# Remodelling a nanobody paratope against tropinone reductase I

## The covered surface and the starting design

The nanobody was posed against one helix and the neighbouring strands of tropinone reductase I, a plant enzyme that reduces tropinone to tropine. The sequence used may represent one domain of the enzyme. Everything reported here, structures and outcomes alike, was computed from a model's own scoring of the interface, and nothing was measured. Residues are numbered sequentially along each chain as shown, not by an antibody scheme.

Target sequence: MTALVTGGTRGIGHAVVEELAELGATVYTCSRNEEALNKCLQEWSVKGFKVNGCVCDVSSRPQRVKLIQNVSSAFHGKLNILVSSITPM

Starting nanobody: QVQLVESGGGLVQAGGSLRLSCAASGIDSIFDYMAWYRQDPGKQRALVARIESDGTPEYDDSVKGRFTISRDNAKNTVHLQMNSLKPEDTAVYYCNAKDDDTNFIYWGQGTQVTVSS

Predicted starting complex, target first:
């Protein structure tokens, strides 16, 4: 089971990443805040969760397009779940 | 799948030296930066040294003059030469890197460094 969760470093997105990873999903996530992402990825690795993440501002269309391309490549073109946590501007 | 694997940790007497290495596998591009963090028991991980793709290093003040970070972009490896080791350098050392193309961030599993007096 593979999932992309945007905005996974805080709030509802963070909880979704953890719930999916606890169920054995391979989770990709993103955040525009590199420091927060680095800290979360470290903590998830310690817990044994299969979570990867990239720095991405999902309000930017070029960055959203690249995110989807990179995640599709990582999942070999198979994404089972997409969760979007969009923050108003 | 990208994996970062640390090696070179161990037990050493104060004043001694160790060289840590971190090798990346499963990556087709170059890292934007590679870094070493360390975690003392009961504390959060702290940056020890960071090196940009152009070779520009940055060090925590506590290790300046004693530690040297270097990278080999062709092999996607980073090294930390640790000289004049002190007991307070005892920690688990973690490799960290960010892919320049995808902006994905990776962590290694860590290697123990123990400095005895």
């Amino acid at each position: 089971m593979t999932a992309l969760v945007t905005g996974g470093t805080r709030g509802i997105g963070h909880a979704v990443v953890e719930e999916l990873a606890e169920l054995g999903a391979t989770v990709y996530t993103c955040s525009r805040n590199e420091e927060a992402l680095n800290k979360c990825l470290q903590e998830w690795s310690v817990k044994g969760f299969k979570v990867n993440g990239c720095v991405c501002d999902v309000s930017s269309r070029p960055q959203r397009v690249k995110l989807i391309q990179n995640v599709s490549s990582a999942f070999h073109g198979k994404l089972n779940i997409l969760v979007s946590s969009i923050t108003p501007m | 799948q990208v994996q970062l694997v640390e090696s070179g940790g161990g037990l050493v007497q104060a004043g001694g030296s160790l060289r840590l290495s971190c090798a990346a596998s499963g990556i087709d591009s170059i890292f934007d930066y590679m870094a070493w963090y360390r975690q003392d028991p009961g504390k959060q991980r702290a940056l020890v040294a960071r090196i940009e793709s152009d070779g520009t290093p940055e060090y925590d003040d506590s290790v300046k003059g004693r530690f040297t970070i270097s990278r080999d972009n062709a092999k996607n490896t980073v090294h930390l030469q640790m000289n004049s080791l002190k007991p307070e350098d005892t920690a688990v050392y973690y490799c960290n890197a960010k892919d320049d193309d995808t902006n994905f961030i990776y962590w290694g599993q860590g290697t123990q460094v123990t400095v005895s007096s």

The helical part of the target surface ran from Glu34 to Val46, and mixed an acidic residue (Glu34), greasy ones (Leu37, Leu41) and polar ones (Asn38, Gln42). Beside it lay the strand Asn52 to Val55, with Tyr28, Lys66 and Asn70 at the margins.

The binder met this surface mainly through CDR3. Its Lys98 formed a salt bridge with target Glu34, and Asp101 formed another with Lys66. Asn96 hydrogen-bonded to Asn38. Asn103 and Ile105 paired backbone to backbone with Val55 and Gly53, while the Ile105 side chain rested on Leu37, Asn38 and Leu41. Phe104 lay against Tyr28, Gly53 and Cys54, and Thr102 against Asn70. From CDR1, Tyr33 hydrogen-bonded to Glu34 and packed against it. Two framework residues completed the interface: Arg45, against Gln42, and Trp107, which packed on Asn38, Leu41 and Gln42 and hydrogen-bonded to Asn38.

## Tyr33→Asp + Asp101→Gln

The first variant carried one swap in CDR1 and one in CDR3, and was predicted to bind far worse than the starting design, which remained the current lead. Tyr33 had touched Glu34, and Asp101 had bridged to Lys66. The model found no reliable placement for the variant, so its new contacts cannot be read. Asp33 would have set a negative charge near Glu34, a likely source of trouble, though the two swaps were not separated.

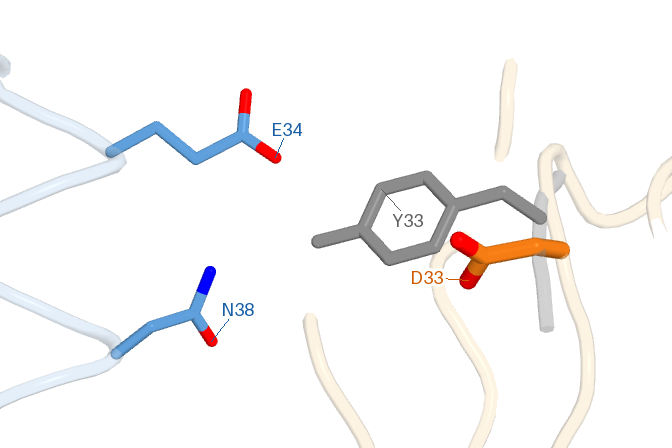
Tyr33→Asp with target residues Glu34 and Asn38; the old side chain is gray, the new one orange and the target's residues blue. These views use one predicted model apiece and draw its polar contacts as dashes; some don't hold up in repeat predictions, and the text doesn't count them.

## Lys98→Arg + Tyr106→Leu

This pair of CDR3 swaps was far inferior by the score, and the current lead stood. Lys98 had held Glu34 through a salt bridge, whereas Tyr106 had made only slight contact with Asn52. The pose was again unreliable. Arginine keeps the positive charge, so charge alone was probably not enough at position 98, but the pair left the blame undivided.

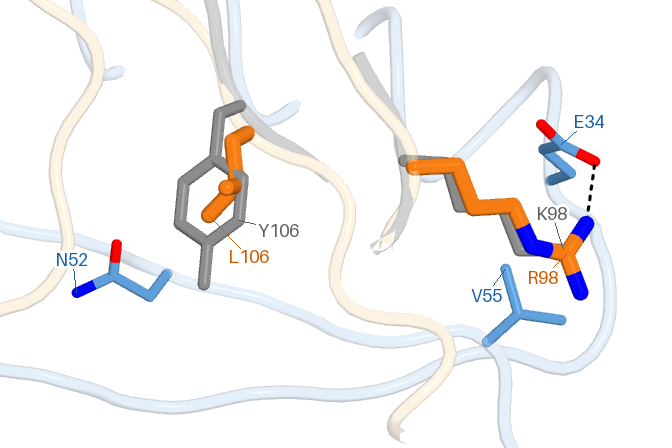
Lys98→Arg and Tyr106→Leu with target residues Glu34, Asn52 and Val55.

## Tyr33→His + Asp101→Ser + Phe104→His + Tyr106→Ile

With four swaps at once, the variant was predicted to bind far worse, and none was kept. Between them, the original residues had supplied the Glu34 contact, the Lys66 salt bridge, the packing on Tyr28, Gly53 and Cys54, and a light touch on Asn52. No trustworthy pose showed what replaced them. Losing the charge at 101 and the large ring at 104 may both have mattered; the result cannot say which swap did the harm.

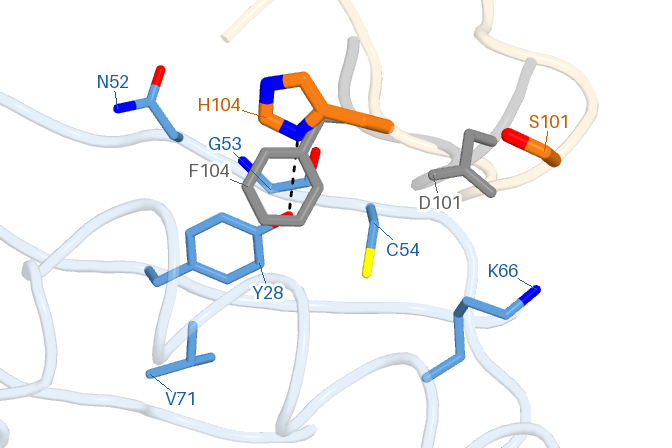
Phe104→His and Asp101→Ser with target residues Tyr28, Asn52, Gly53, Cys54, Lys66 and Val71.

## Phe104→Ala

This single CDR3 swap was far superior by the score, and Ala104 was carried forward in the new current lead. Phe104 had packed on Tyr28, Gly53 and Cys54; Ala104 only grazed the same three residues. Elsewhere, the backbone of Thr102 gained a hydrogen bond to Asn70. A smaller side chain may have relieved crowding, but the contacts listed do not account for so large a gain.

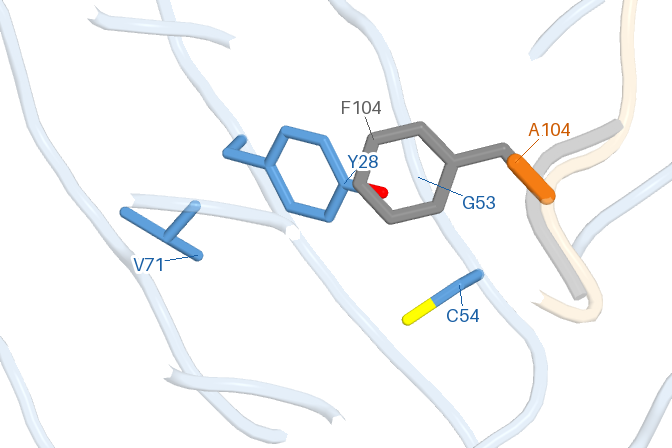
Phe104→Ala with target residues Tyr28, Gly53, Cys54 and Val71.

## Tyr33→His + Thr102→Gln

Tested on the Ala104 lead, this variant was predicted to bind worse, though the fall was not among the largest, and the lead was unchanged. Gln102 kept both the backbone hydrogen bond to Asn70 and the packing there. His33, by contrast, scarcely reached Glu34, where Tyr33 had both packed and hydrogen-bonded. Arg45 also lost its hydrogen bond to the backbone of Asn38 and its packing on Lys39. The smaller ring at 33 is the likelier weakness, since the contacts at 102 survived.

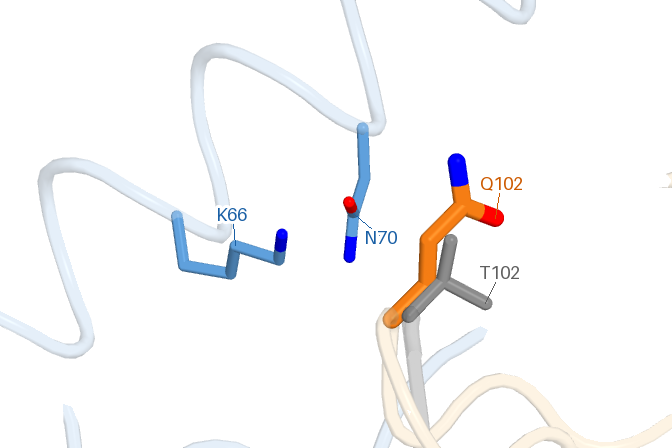
Thr102→Gln with target residues Lys66 and Asn70.

## Lys98→Arg + Asp101→Glu

Both swaps preserved the sign of the charge, yet the variant was far inferior by the score and was set aside. Lys98 had bridged to Glu34 and Asp101 to Lys66, but no dependable pose showed whether either bridge re-formed. Each new side chain was larger than the old one, so size may have counted as well as charge.

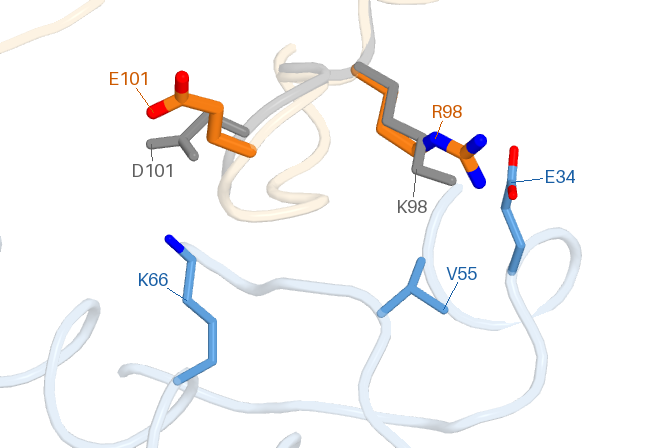
Lys98→Arg and Asp101→Glu, the variant laid onto the earlier design's pose, with target residues Glu34, Val55 and Lys66.

## Lys98→Arg

Made alone, this swap was still predicted to bind far worse, and Lys98 stayed in the lead. The residue it replaced had packed on Glu34 and formed a salt bridge with it. The variant had no reliable pose, but this time the loss belonged to one residue. Because the charge was unchanged, the bulkier head group of arginine is the probable difficulty.

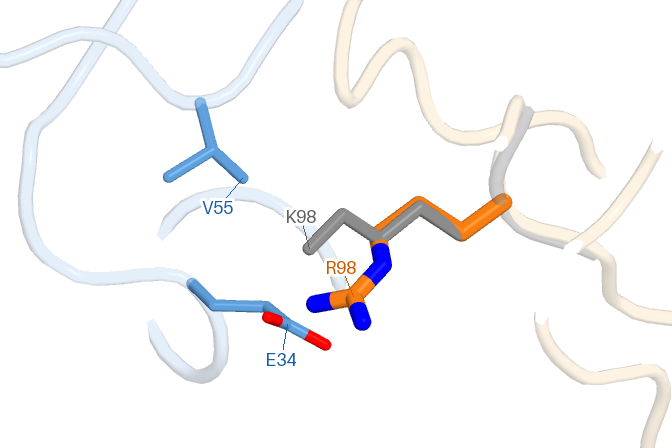
Lys98→Arg, the variant laid onto the earlier design's pose, with target residues Glu34 and Val55.

## Tyr33→Met

Replacing the CDR1 tyrosine with methionine gave a variant that scored plainly below the current lead, which was retained. Tyr33 had packed on Glu34 and hydrogen-bonded to it; Met33 kept no lasting contact with the target. Methionine is greasy but has neither an aromatic ring nor a hydroxyl group, which probably explains the loss beside an acidic residue.

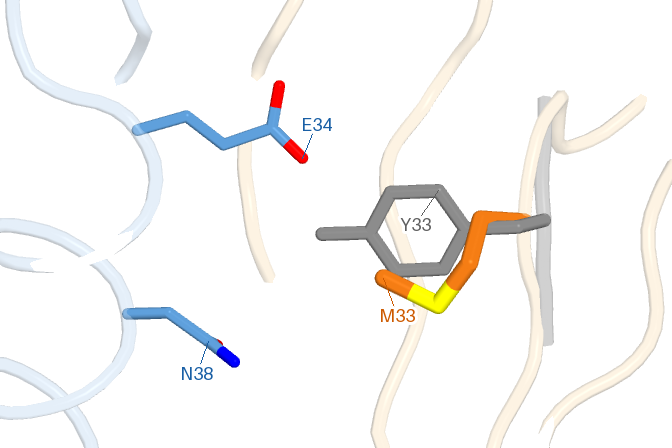
Tyr33→Met with target residues Glu34 and Asn38.

## Asn96→Val + Asn103→Gln

These two CDR3 swaps together were predicted to bind far worse, so both asparagines remained. Asn96 had hydrogen-bonded to Asn38, and Asn103 had packed on Val55 while pairing with it through the backbone. The model gave no firm pose. Valine's side chain cannot hydrogen-bond, whereas glutamine stays polar, so the swap at 96 is the likelier culprit, although it was not tested alone.

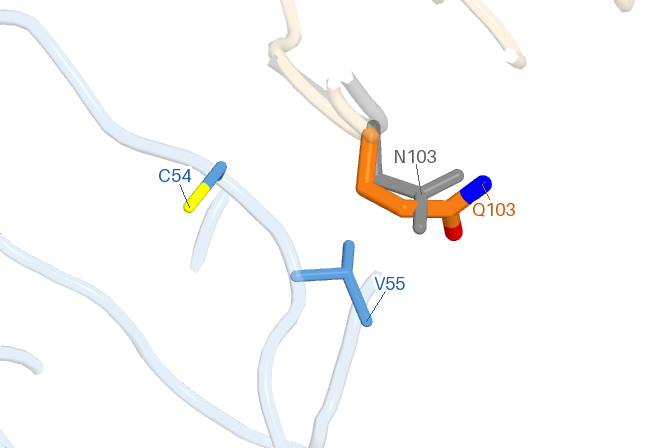
Asn103→Gln with target residues Cys54 and Val55.

## Tyr33→Lys + Asp101→Ile + Asn103→Val + Tyr106→Met

This fourfold variant was far inferior by the score, and the lead did not change. It replaced the residues contacting Glu34, Lys66 and Val55, along with Tyr106, which had only brushed Asn52. With no settled pose, the new contacts are unknown. Ile101 could not have kept the salt bridge with Lys66, but that is only one of several possible causes.

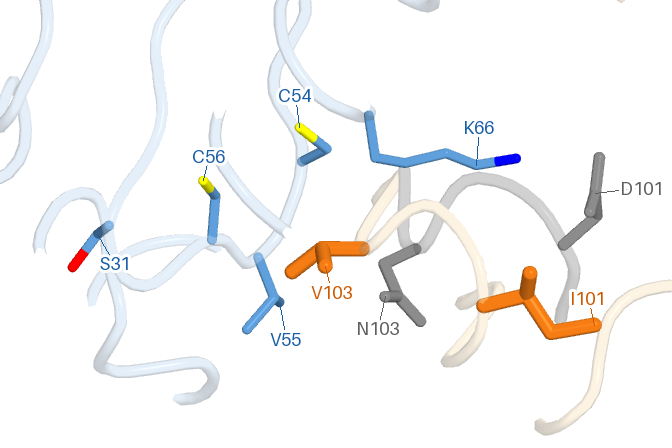
Asn103→Val and Asp101→Ile, the variant laid onto the earlier design's pose, with target residues Ser31, Cys54, Val55, Cys56 and Lys66.

## Ile105→Gln

Here one CDR3 side chain changed, and the variant was predicted to bind far worse; Ile105 was kept. It had packed on Leu37, Asn38 and Leu41 while its backbone paired with Gly53. No confident arrangement emerged for Gln105. A polar side chain set against two leucines is the probable fault.

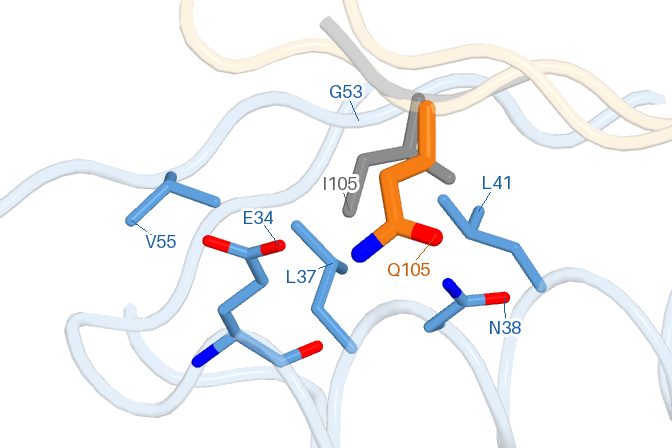
Ile105→Gln, the variant laid onto the earlier design's pose, with target residues Glu34, Leu37, Asn38, Leu41, Gly53 and Val55.

## Ile105→Gly

Glycine at the same position was also far inferior by the score, leaving the lead as it was. The swap removed the side chain that had covered Leu37, Asn38 and Leu41, and the pose could not be trusted. The likely reason is the loss of greasy bulk.

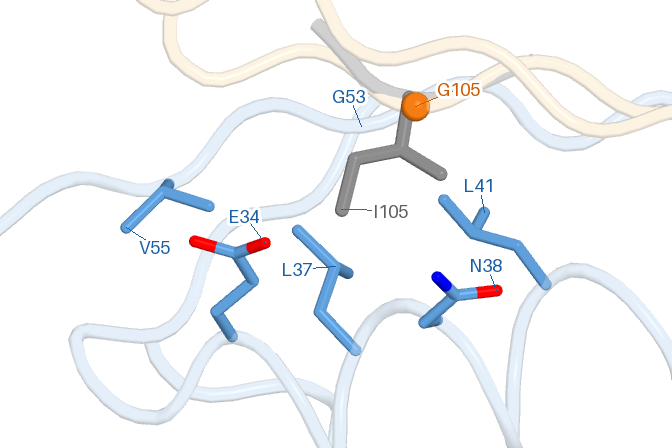
Ile105→Gly, the variant laid onto the earlier design's pose, with target residues Glu34, Leu37, Asn38, Leu41, Gly53 and Val55.

## Asp101→Gly + Ile105→Thr

This double variant was predicted to bind far worse and was not adopted. Asp101 had supplied the salt bridge to Lys66, and Ile105 the packing on the leucines. Although no reliable pose was available, threonine is smaller and more polar than isoleucine, which probably contributed. The share due to Gly101 remains unknown.

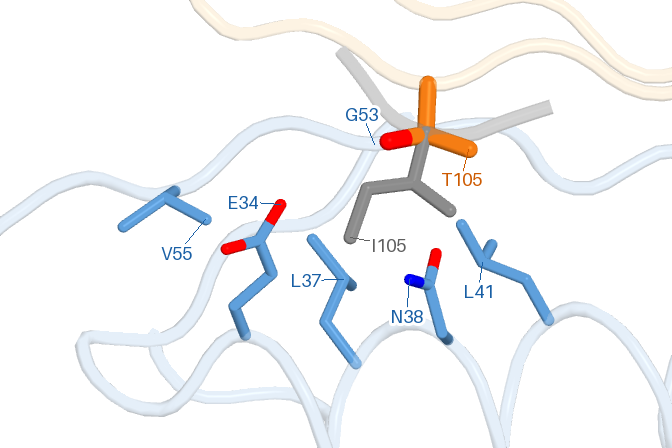
Ile105→Thr with target residues Glu34, Leu37, Asn38, Leu41, Gly53 and Val55.

## Glu58→Lys + Ile105→Leu

One swap in CDR2 and one in CDR3 made a variant superior by the score, and Lys58 and Leu105 both entered the current lead. Residue 58 had no steady target contact before or after. Leu105 kept the packing on Leu37, Asn38 and Leu41 and the backbone pairing with Gly53. Leucine suits this greasy patch, but the unchanged contacts do not explain the gain, nor can it be assigned to either swap.

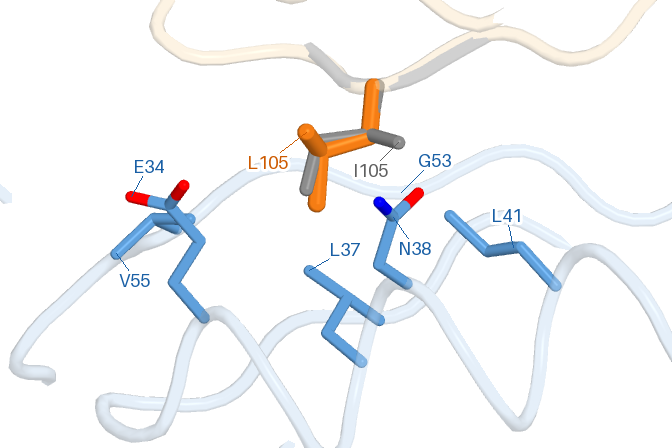
Ile105→Leu with target residues Glu34, Leu37, Asn38, Leu41, Gly53 and Val55.

## Arg50→Gly + Asp101→Glu

Against the updated lead, this variant was predicted to bind far worse, and neither swap was retained. Arg50 had lightly touched Glu34, and Gly50 made no steady contact. Glu101 hydrogen-bonded to Lys66 through its backbone, but the salt bridge was gone. Tyr33 lost its hydrogen bond to Glu34, and Arg45 its packing on Lys39. New contacts from Tyr94 to Val46 and from the Gly108 backbone to Ser45 did not compensate. Fewer charged contacts may explain the drop.

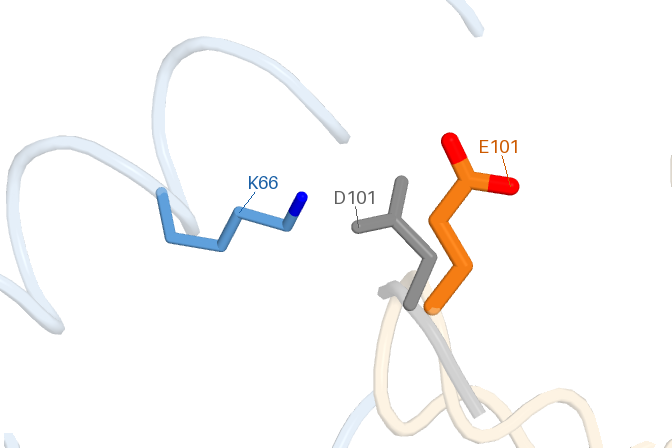
Asp101→Glu with target residue Lys66.

## Lys98→Glu + Thr102→Ala + Ala104→Glu + Leu105→Arg

This set of CDR3 swaps was far inferior by the score, and the lead held. The original residues had contacted Glu34, Asn70, the Tyr28 to Cys54 area and the leucine patch, respectively. No usable pose was produced. Glu98 would have faced Glu34 with like charge, and Arg105 would have brought charge to a greasy site; either could have been damaging.

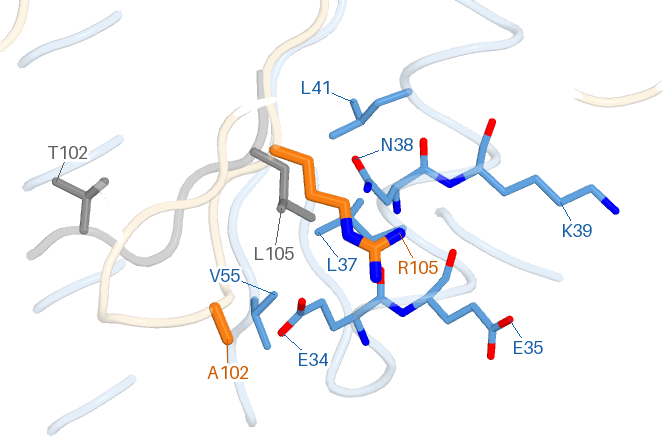
Leu105→Arg and Thr102→Ala, the variant laid onto the earlier design's pose, with target residues Glu34, Glu35, Leu37, Asn38, Lys39, Leu41 and Val55.

## Tyr33→Trp + Ser53→Leu + Asp101→Gln + Asn103→Gln

This variant, with swaps in all three loops, was predicted to bind better, and all four entered the current lead. Trp33 kept the packing and hydrogen bond at Glu34, and Gln103 kept its packing and backbone pairing at Val55. Leu53, like Ser53, had no steady contact. Gln101 barely met Lys66, so the salt bridge was lost, as was Arg45's packing on Lys39. The larger aromatic ring at 33 may have helped, but the contacts do not isolate the source of the gain.

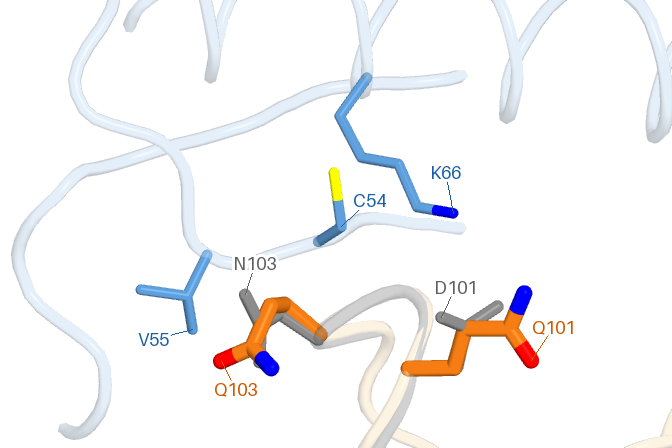
Asn103→Gln and Asp101→Gln with target residues Cys54, Val55 and Lys66.

## Trp33→Tyr + Lys98→Leu + Gln103→Leu + Ala104→Val

The variant combining these swaps was predicted to bind far worse, and the lead was left intact. Trp33 and Lys98 had both engaged Glu34, Gln103 had packed on Val55, and Ala104 had lightly touched the strand. The pose was unreliable. Leu98 could not have formed the salt bridge with Glu34, which is a likely cause, though not an isolated one.

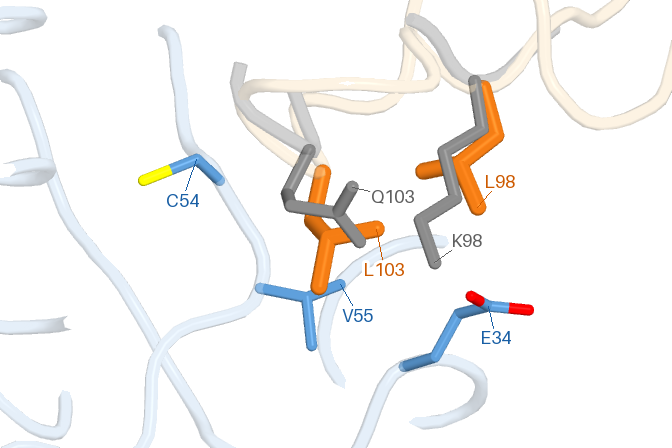
Gln103→Leu and Lys98→Leu, the variant laid onto the earlier design's pose, with target residues Glu34, Cys54 and Val55.

## The best design and what the surface favored

The best design overall was therefore the lead carrying Tyr33→Trp, Ser53→Leu, Glu58→Lys, Asp101→Gln, Asn103→Gln, Phe104→Ala and Ile105→Leu. It was predicted to bind far better than the starting nanobody.

Final nanobody: QVQLVESGGGLVQAGGSLRLSCAASGIDSIFDWMAWYRQDPGKQRALVARIELDGTPKYDDSVKGRFTISRDNAKNTVHLQMNSLKPEDTAVYYCNAKDDQTQALYWGQGTQVTVSS

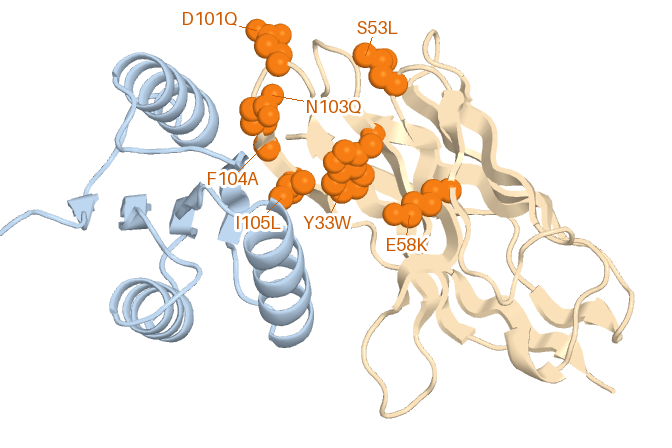
The whole final complex, with the target pale blue, the binder pale orange and the side chains that differ from the start shown as orange spheres.

The predictions favored a binder that met Glu34 with a lysine at 98 and an aromatic residue at 33. Arginine failed at 98 even alone, so a positive charge was not sufficient there. At 33, tyrosine and tryptophan both held Glu34; methionine alone was worse, and histidine, aspartate and lysine appeared only in losing combinations.

Position 105 called for a greasy, branched side chain over Leu37 and Leu41. Isoleucine and leucine served, while glutamine and glycine each failed alone. Position 104 favored alanine over phenylalanine; histidine, glutamate and valine there fared badly, but always with other swaps.

Other lessons are less certain. Glutamine at 103 was accepted in the best design, which retained the backbone pairing with Val55. The salt bridge from 101 to Lys66 proved dispensable in that same combination, although every other change at 101 came in a losing variant. Asn96, Thr102 and Arg50 were never swapped alone, so keeping them is the cautious choice. Trp107, never varied, remained a major contact with Asn38, Leu41 and Gln42. What the predictions most clearly advised against was arginine at 98, loss of greasy bulk at 105 and a large ring at 104.